Student: The target is a venom allergen 5-like protein from Schistocerca: MAKLSNKEIEQILLELNDSELSELSDSEETGPETAGDTADTRNEAAQWECRTSQNERDTLEPEKEVSQAENEQPQDNFKWKKMPSTCLGTTVSGPDITADEEGVGSRCGVLRGNGTTRADEIAIVAAHNELRNRVASGAEGRGSPGPQPSASNMNALVWDSELARVAQRWAEQCRFGHDSCRDVARFSVGQNVFQFSTTGTPPGPQWRRAVQAWYDEVASFSRNNVNNYRFSAATGHYSQVVWAVTRYIGCGYTAFTEPGGWTSQLYVCNYGPAGNFIGQSVYITGQSCSRCANGCHSTYTSLCA

The starting minibinder has 68 residues: MKTFEDLDESVKKDVEKAVKDVRKKSEITEPQYVALPTTDSNGQKYEVELVISPDNDKFSIQNLKKLK

This is the structural model for those sequences.
Amino acid sequence: MAKLSNKEIEQILLELNDSELSELSDSEETGPETAGDTADTRNEAAQWECRTSQNERDTLEPEKEVSQAENEQPQDNFKWKKMPSTCLGTTVSGPDITADEEGVGSRCGVLRGNGTTRADEIAIVAAHNELRNRVASGAEGRGSPGPQPSASNMNALVWDSELARVAQRWAEQCRFGHDSCRDVARFSVGQNVFQFSTTGTPPGPQWRRAVQAWYDEVASFSRNNVNNYRFSAATGHYSQVVWAVTRYIGCGYTAFTEPGGWTSQLYVCNYGPAGNFIGQSVYITGQSCSRCANGCHSTYTSLCA
Amino acid sequence: MKTFEDLDESVKKDVEKAVKDVRKKSEITEPQYVALPTTDSNGQKYEVELVISPDNDKFSIQNLKKLK
């Protein structure tokens, strides 16, 4: 049984202007498209060496494990010794947590906001499911190359209070990045993070903006990688947003002041089961809902209920 | 949207200072989003939205909104 740490892979983040200011034709294994070509606006893509984000799980060489290799179930029992309380150390902290007994990290100083309201939870789940439904229905035309194929097994996400509590604990450290210990006993946990900073009047929470920013990485995502996820810092947020077998989401939020007149807002979403396993499918292509054990969701009609 | 090179020189200076400030306050491993109030050399107020890349000190202007 082998286990790979999320921290064994370097992280590289993509400059976002690829989709807005200019596009570099490059570098894709832009395999033949199944349908006729879309416009040539996607001929250029940035060519970067990518560092693995915390949202990726490196499962290379799972077949060589000494485990009883009957089949491989990566969300299964083989690597996650669940440690929410042990990972926290005692009752108040884990390896990345420097918080006092109230949970707020020393880097925060005075929080200007923390936590998510019920309205935030609804907006977060709706934003994800709308975008997952868009991909699952075959309506996403972007990509490098696009369009993105429809999905047969895309789950609708539901809010999960355990994932949210862990995400909020990390958000309360007021550090832009990923915690190293966020898994839960049920499964390994993926994560997207977003930070917004201003020296002006800070807005209220911008959850739909954060989710849209993660999703808009689809403009750099090759449709040819849907059935074989490859490491890419440029698209790791997108691939987690649309990772089909992910079912649960929980998010945390802080707003805090920093030196120099800055106010920052940190958005953390945790996903379970984690996505971004190298070599696995992001989703199974095909007619929407055709692989849903319980039929289509009543509201998001291209998603599994 | 216009490139950084198209901005008023006073706005350019404010953007460059903001990028330096943000990089000083944290080690950025993910793209960071910034909204910056600024004023051009004629007194016109703007809000500049930009994204700061963790690599190579790159940044990108995402929006320039004129304020009153």

Where do they meet?

Tutor: The binder's first strand pairs backbone to backbone with the target strand carrying Q195 and S197. Its first helix lies against target W262, and the loop between helix and strand reaches target F176, H178 and H237. All structures and binding effects here are computed predictions, not experimental results.

Residues numbered above 68 are the target's, and lower numbers are the binder's unless I say otherwise. Each design is compared with its parent, the best design up to that point.

Student: Binder A18, in the first helix, touches W262. What does A18->L do?

Tutor: Predicted binding is reduced. Leucine still meets W262, but the binder moves, taking D21 and V22 off that ring and costing K25 its packing against E258. The extra bulk probably pushes the helix away.

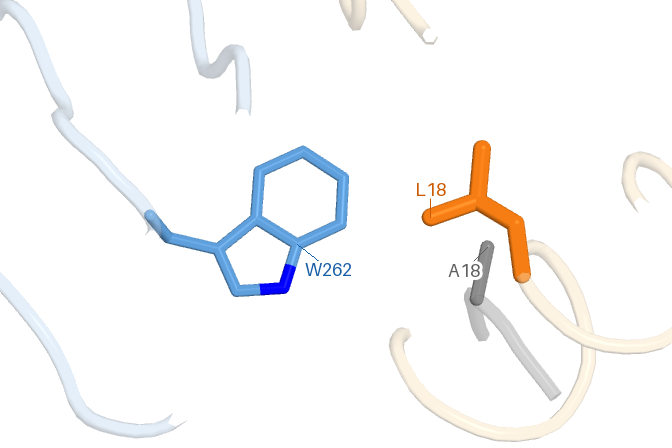
A18->L beside target W262, with the old side chain gray, the new one orange and target residues blue. In every panel, a dashed line is a polar contact in that particular model; the text follows the consensus of the predictions, so the two can differ.

Student: What about P31->I, Q32->E, V34->Y and N42->D together? P31 grazes F176, Q32 touches F176 and hydrogen-bonds to S197, V34 meets W262, and loop residue N42 has no lasting contact.

Tutor: This design is predicted to bind far worse. It has no reliable placement on the target, so contacts cannot tell us which substitution is responsible.

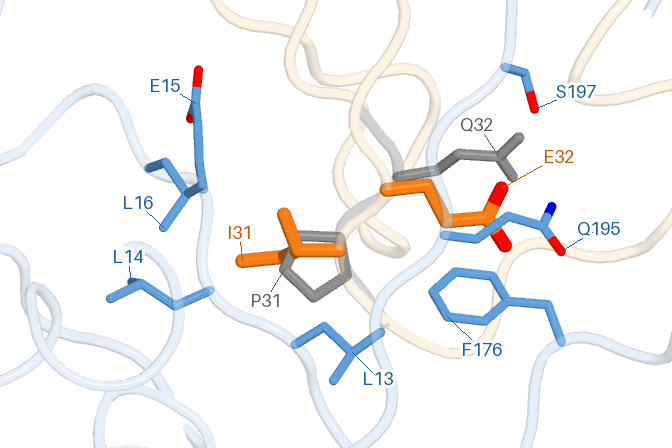
P31->I and Q32->E overlaid on the parent's pose, near target F176, Q195 and S197.

Student: And A18->V, E30->Y, Q32->N and Q62->F? Besides the A18 and Q32 contacts, loop residue E30 touches F176 and V193 and hydrogen-bonds to H178 and H237. Q62, in the third strand, has no regular partner.

Tutor: Predicted binding is greatly reduced. Again the binder cannot be placed with confidence, and no single substitution can be blamed.

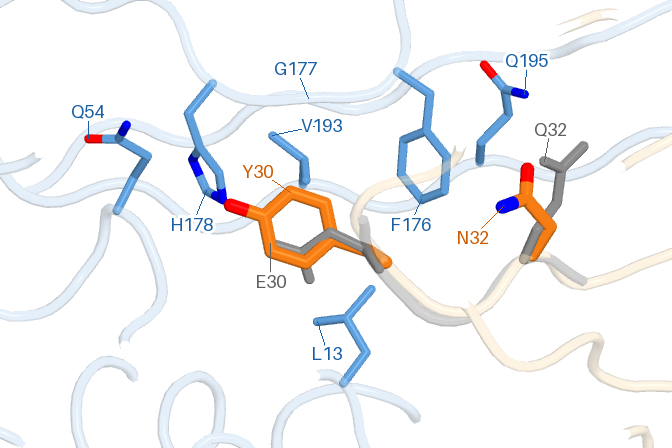
E30->Y and Q32->N overlaid on the parent's pose, near target F176, H178, V193 and Q195.

Student: What if only P31, the loop residue grazing F176, changes, with P31->Y?

Tutor: That is predicted to destabilize the complex severely. The binder repositions, and tyrosine also just brushes F176, so the contacts explain little. Proline's rigid backbone may help shape the entry into the first strand.

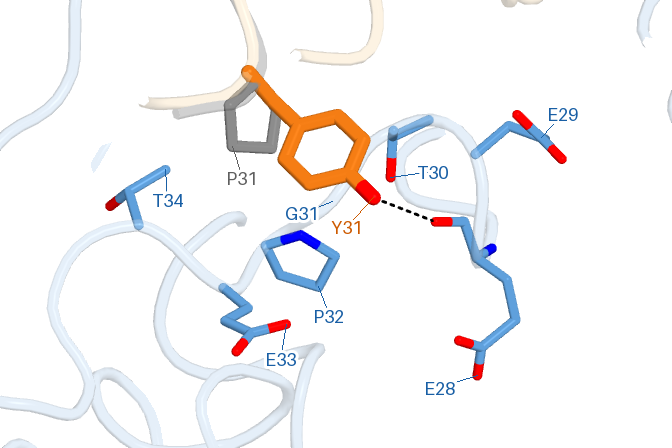
P31->Y with the parent overlaid on the new pose, near target residues E28 to T34.

Student: E30 hydrogen-bonds to both target histidines. How does E30->W fare?

Tutor: It is predicted to bind worse. Tryptophan rests against target D37, F176 and H237, but both hydrogen bonds vanish, and the displaced binder loses Y33's backbone bond to Q195. The large ring seems to disturb the neighboring strand pairing.

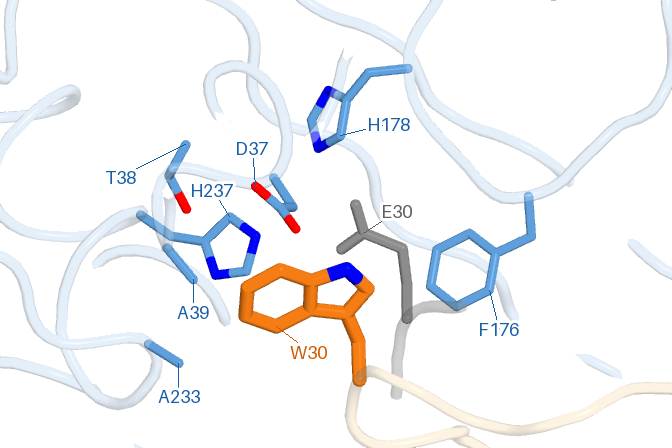
E30->W among target D37, F176, H178 and H237.

Student: Consider D21->K, Q32->N, E49->Q and D55->V. D21 touches W262, Q32 meets F176 and S197, second-strand E49 forms a salt bridge with R209, and loop residue D55 has no consistent contact.

Tutor: Together they reduce predicted binding. K21 keeps W262 and hydrogen-bonds to the P259 backbone, while Q49 hydrogen-bonds to R209. N32 keeps only F176, and K25 stops packing against E258 as the binder moves. The losses may outweigh the new bonds, but their effects cannot be separated.

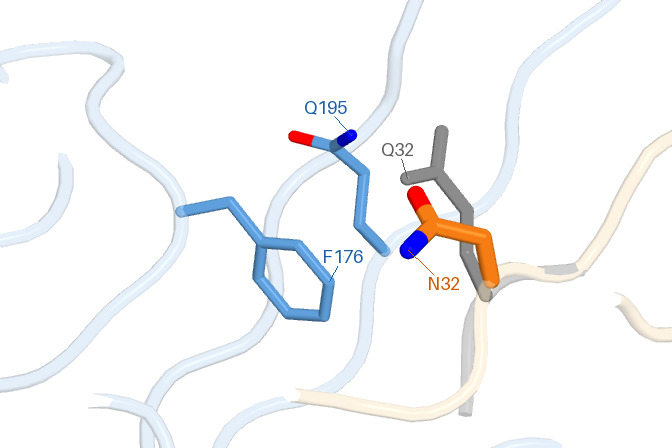
Q32->N with the parent overlaid on the new pose, beside target F176 and Q195.

Student: Helix residue V22 also leans on W262. What happens with V22->L?

Tutor: Predicted binding is improved, and this becomes the parent. L22 holds W262 while the binder settles differently and D21 leaves the ring. Leucine's longer reach probably covers the tryptophan better from here, whereas position 18 seemed to lack the room.

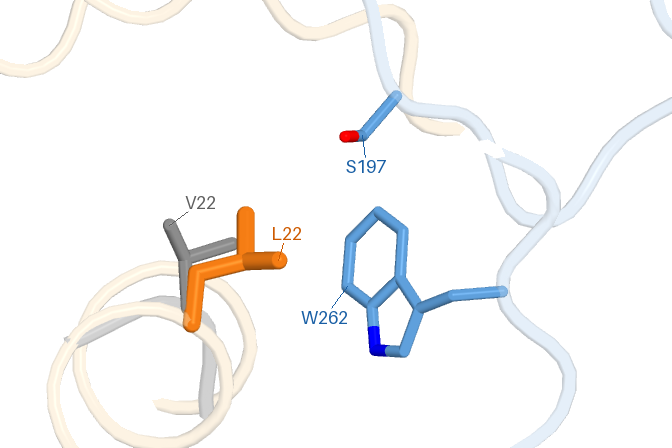
V22->L with the parent overlaid on the new pose, near target S197 and W262.

Student: F59, in the third strand, has no persistent target contact. What about F59->L?

Tutor: Predicted binding is essentially unchanged, so F59 stays. The binder shifts, but leucine does not engage the target either.

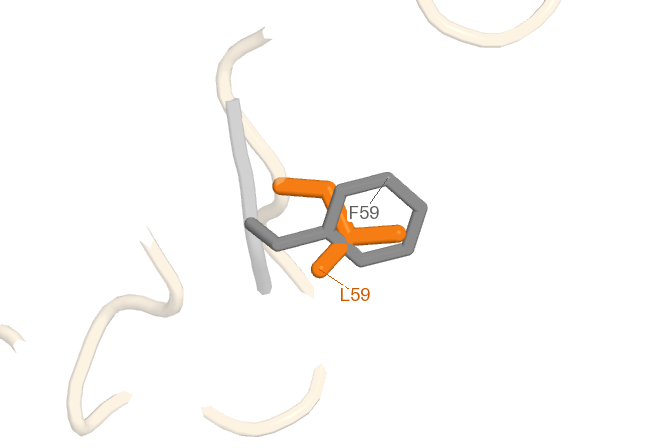
F59->L with the parent overlaid on the new pose and no target residue close enough to draw.

Student: Helix residue K25 lies against E258. Does K25->F matter?

Tutor: It is predicted to bind about as well, and is not kept. Phenylalanine meets P259 instead, and in the adjusted pose L22 touches S197 and S26 hydrogen-bonds to E258. This looks like an even trade.

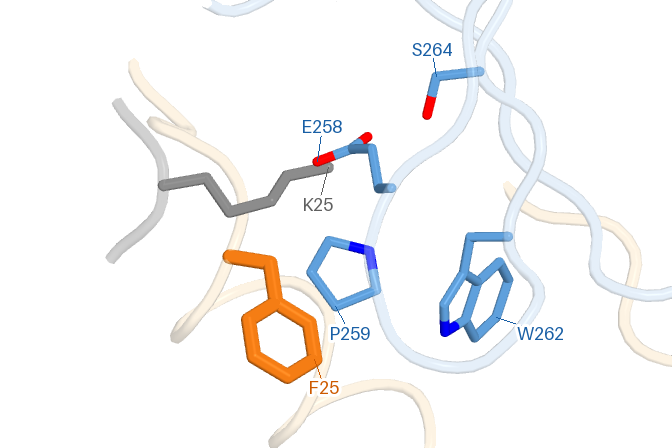
K25->F near target E258, P259 and W262.

Student: First-strand Q32 touches F176 and hydrogen-bonds to S197. What does Q32->L give?

Tutor: It is predicted to stabilize the complex, and joins L22 in the parent. With the binder repositioned, leucine lies against F176 and Q195. Nonpolar packing beside the aromatic ring is apparently worth more than the lost hydrogen bond.

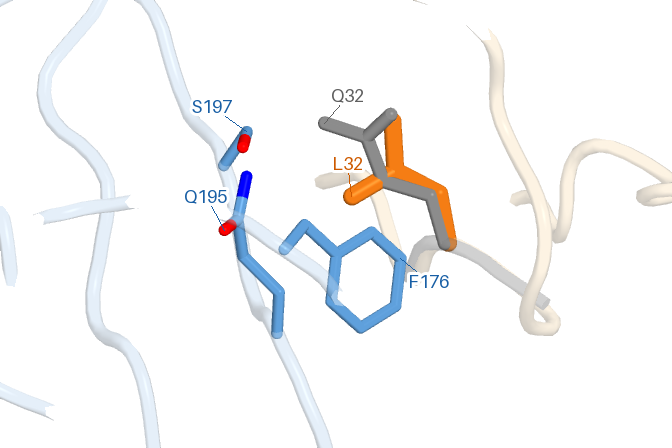
Q32->L with the parent overlaid on the new pose, beside target F176, Q195 and S197.

Student: Then take L32->N with S60->L, I61->E and N63->H. L32 meets F176 and Q195, while the others, all in the third strand, lack regular contacts.

Tutor: Predicted binding is sharply reduced. The binder moves, N32 retains only F176, and H63 reaches target L21. Losing leucine's packing may contribute, and a charge at 61 might unsettle the fold, but neither is isolated.

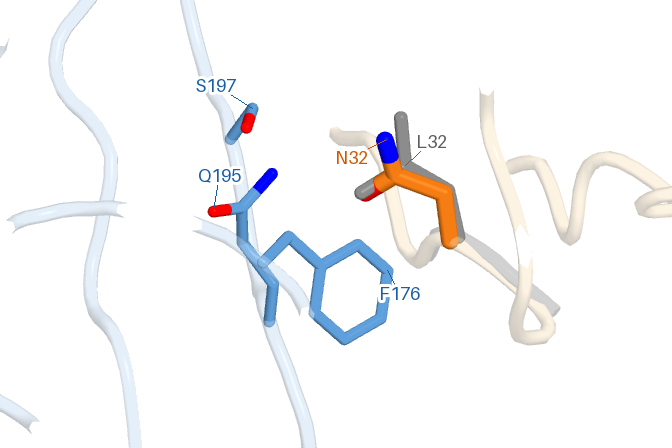
L32->N with the parent overlaid on the new pose, beside target F176, Q195 and S197.

Student: E49 forms the salt bridge with R209. How about E49->D?

Tutor: There is little change in predicted binding, and E49 stays. The pose alters and the shorter aspartate loses the bridge, suggesting that this charge pair contributes little.

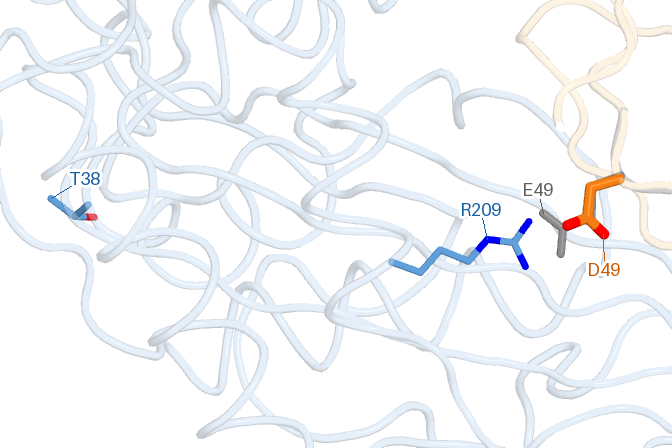
E49->D near target T38 and R209.

Student: What about K25->F, S26->Q, Y46->I and L64->V? In this parent, K25 touches E258 and W262 and hydrogen-bonds to the P259 backbone. Loop residue S26 and strand residues Y46 and L64 have no lasting contacts.

Tutor: This design is predicted to bind better, and all four carry forward. In the new pose, F25 lies against E258, P259 and W262, and its backbone hydrogen-bonds to R107. Q26 skims R107, F176, Q195 and E258, while I46 and V64 stay off the interface. L36 gains W262, and E49 loses its bridge. Fuller packing around W262 may help, but K25->F alone was neutral in an earlier parent, so it cannot take the credit.

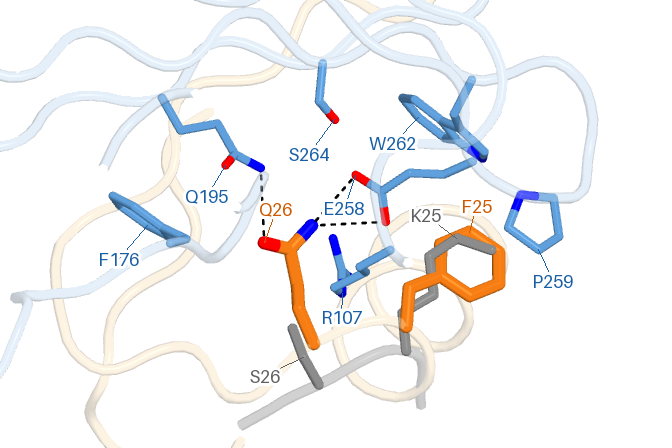
K25->F and S26->Q near target R107, E258, P259 and W262.

Student: E30 now touches F176, H178 and V193, and still hydrogen-bonds to both histidines. What does E30->Y do alone?

Tutor: Predicted binding is about the same, so E30 remains. Tyrosine contacts all four residues and keeps the hydrogen bond to H178. Its packing may offset the lost bond to H237, whereas tryptophan kept neither bond.

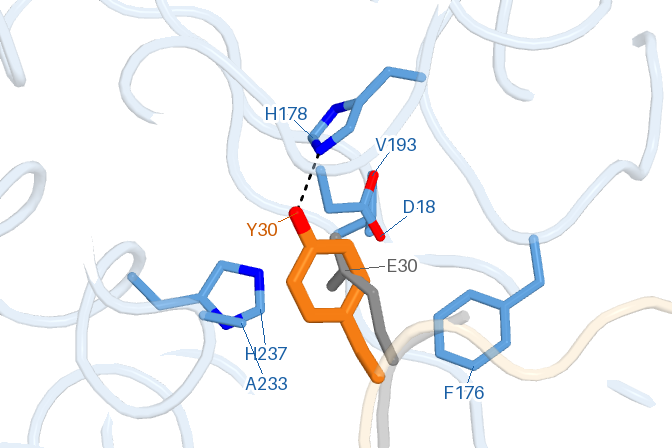
E30->Y among target F176, H178, V193 and H237.

Student: Y33 lies on F194, F196 and A213, with its backbone paired to Q195 and S197. And Y33->H?

Tutor: The substitution is predicted to destabilize the complex. Histidine preserves the pairing and both phenylalanine contacts but loses A213, although E49 regains its bridge. The smaller, more polar ring probably fills this hydrophobic patch less well.

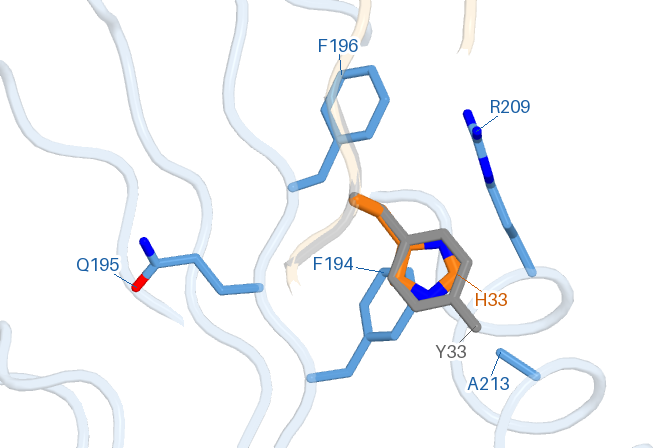
Y33->H near target F194, F196 and A213.

Student: L36, in the same strand, touches W262. What follows from L36->V?

Tutor: Predicted binding is practically unchanged, and the parent stands. Valine only grazes W262, but D21 now touches and hydrogen-bonds to that residue, perhaps compensating.

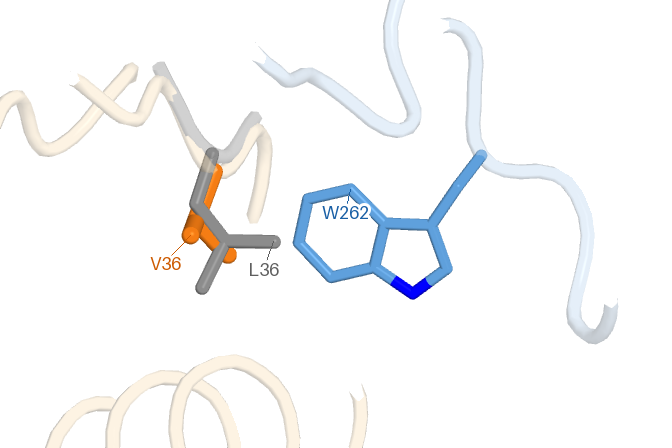
L36->V with the parent overlaid on the new pose, beside target W262.

Student: Which design is best overall?

Tutor: The one carrying V22->L, K25->F, S26->Q, Q32->L, Y46->I and L64->V, which is predicted to bind far better than the start, with a confidently modelled interface.

Its sequence is: MKTFEDLDESVKKDVEKAVKDLRKFQEITEPLYVALPTTDSNGQKIEVELVISPDNDKFSIQNVKKLK

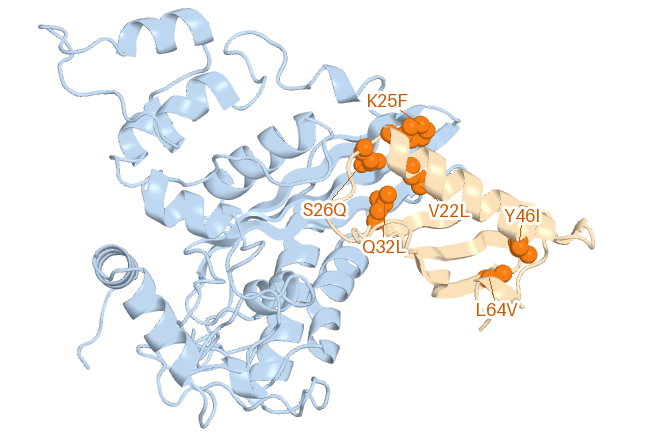
The final complex, with the target pale blue, the binder pale orange and side chains that differ from the start as orange spheres.

Student: So what does this target want from a binder?

Tutor: The predictions favor a strand paired with target Q195 and S197 through binder Y33 and A35, with nonpolar packing around it. Tyrosine suits position 33 better than histidine, and leucine suits 32 better than glutamine. Around target W262, they favor a small alanine at 18 and leucine at 22, accompanied by F25, V34 and L36, though valine also serves at 36. Position 30 accepts glutamate or tyrosine, both of which hydrogen-bond to target H178, while the salt bridge to R209 appears dispensable. They argue against leucine at 18, tryptophan at 30, and replacing the loop's P31 with tyrosine.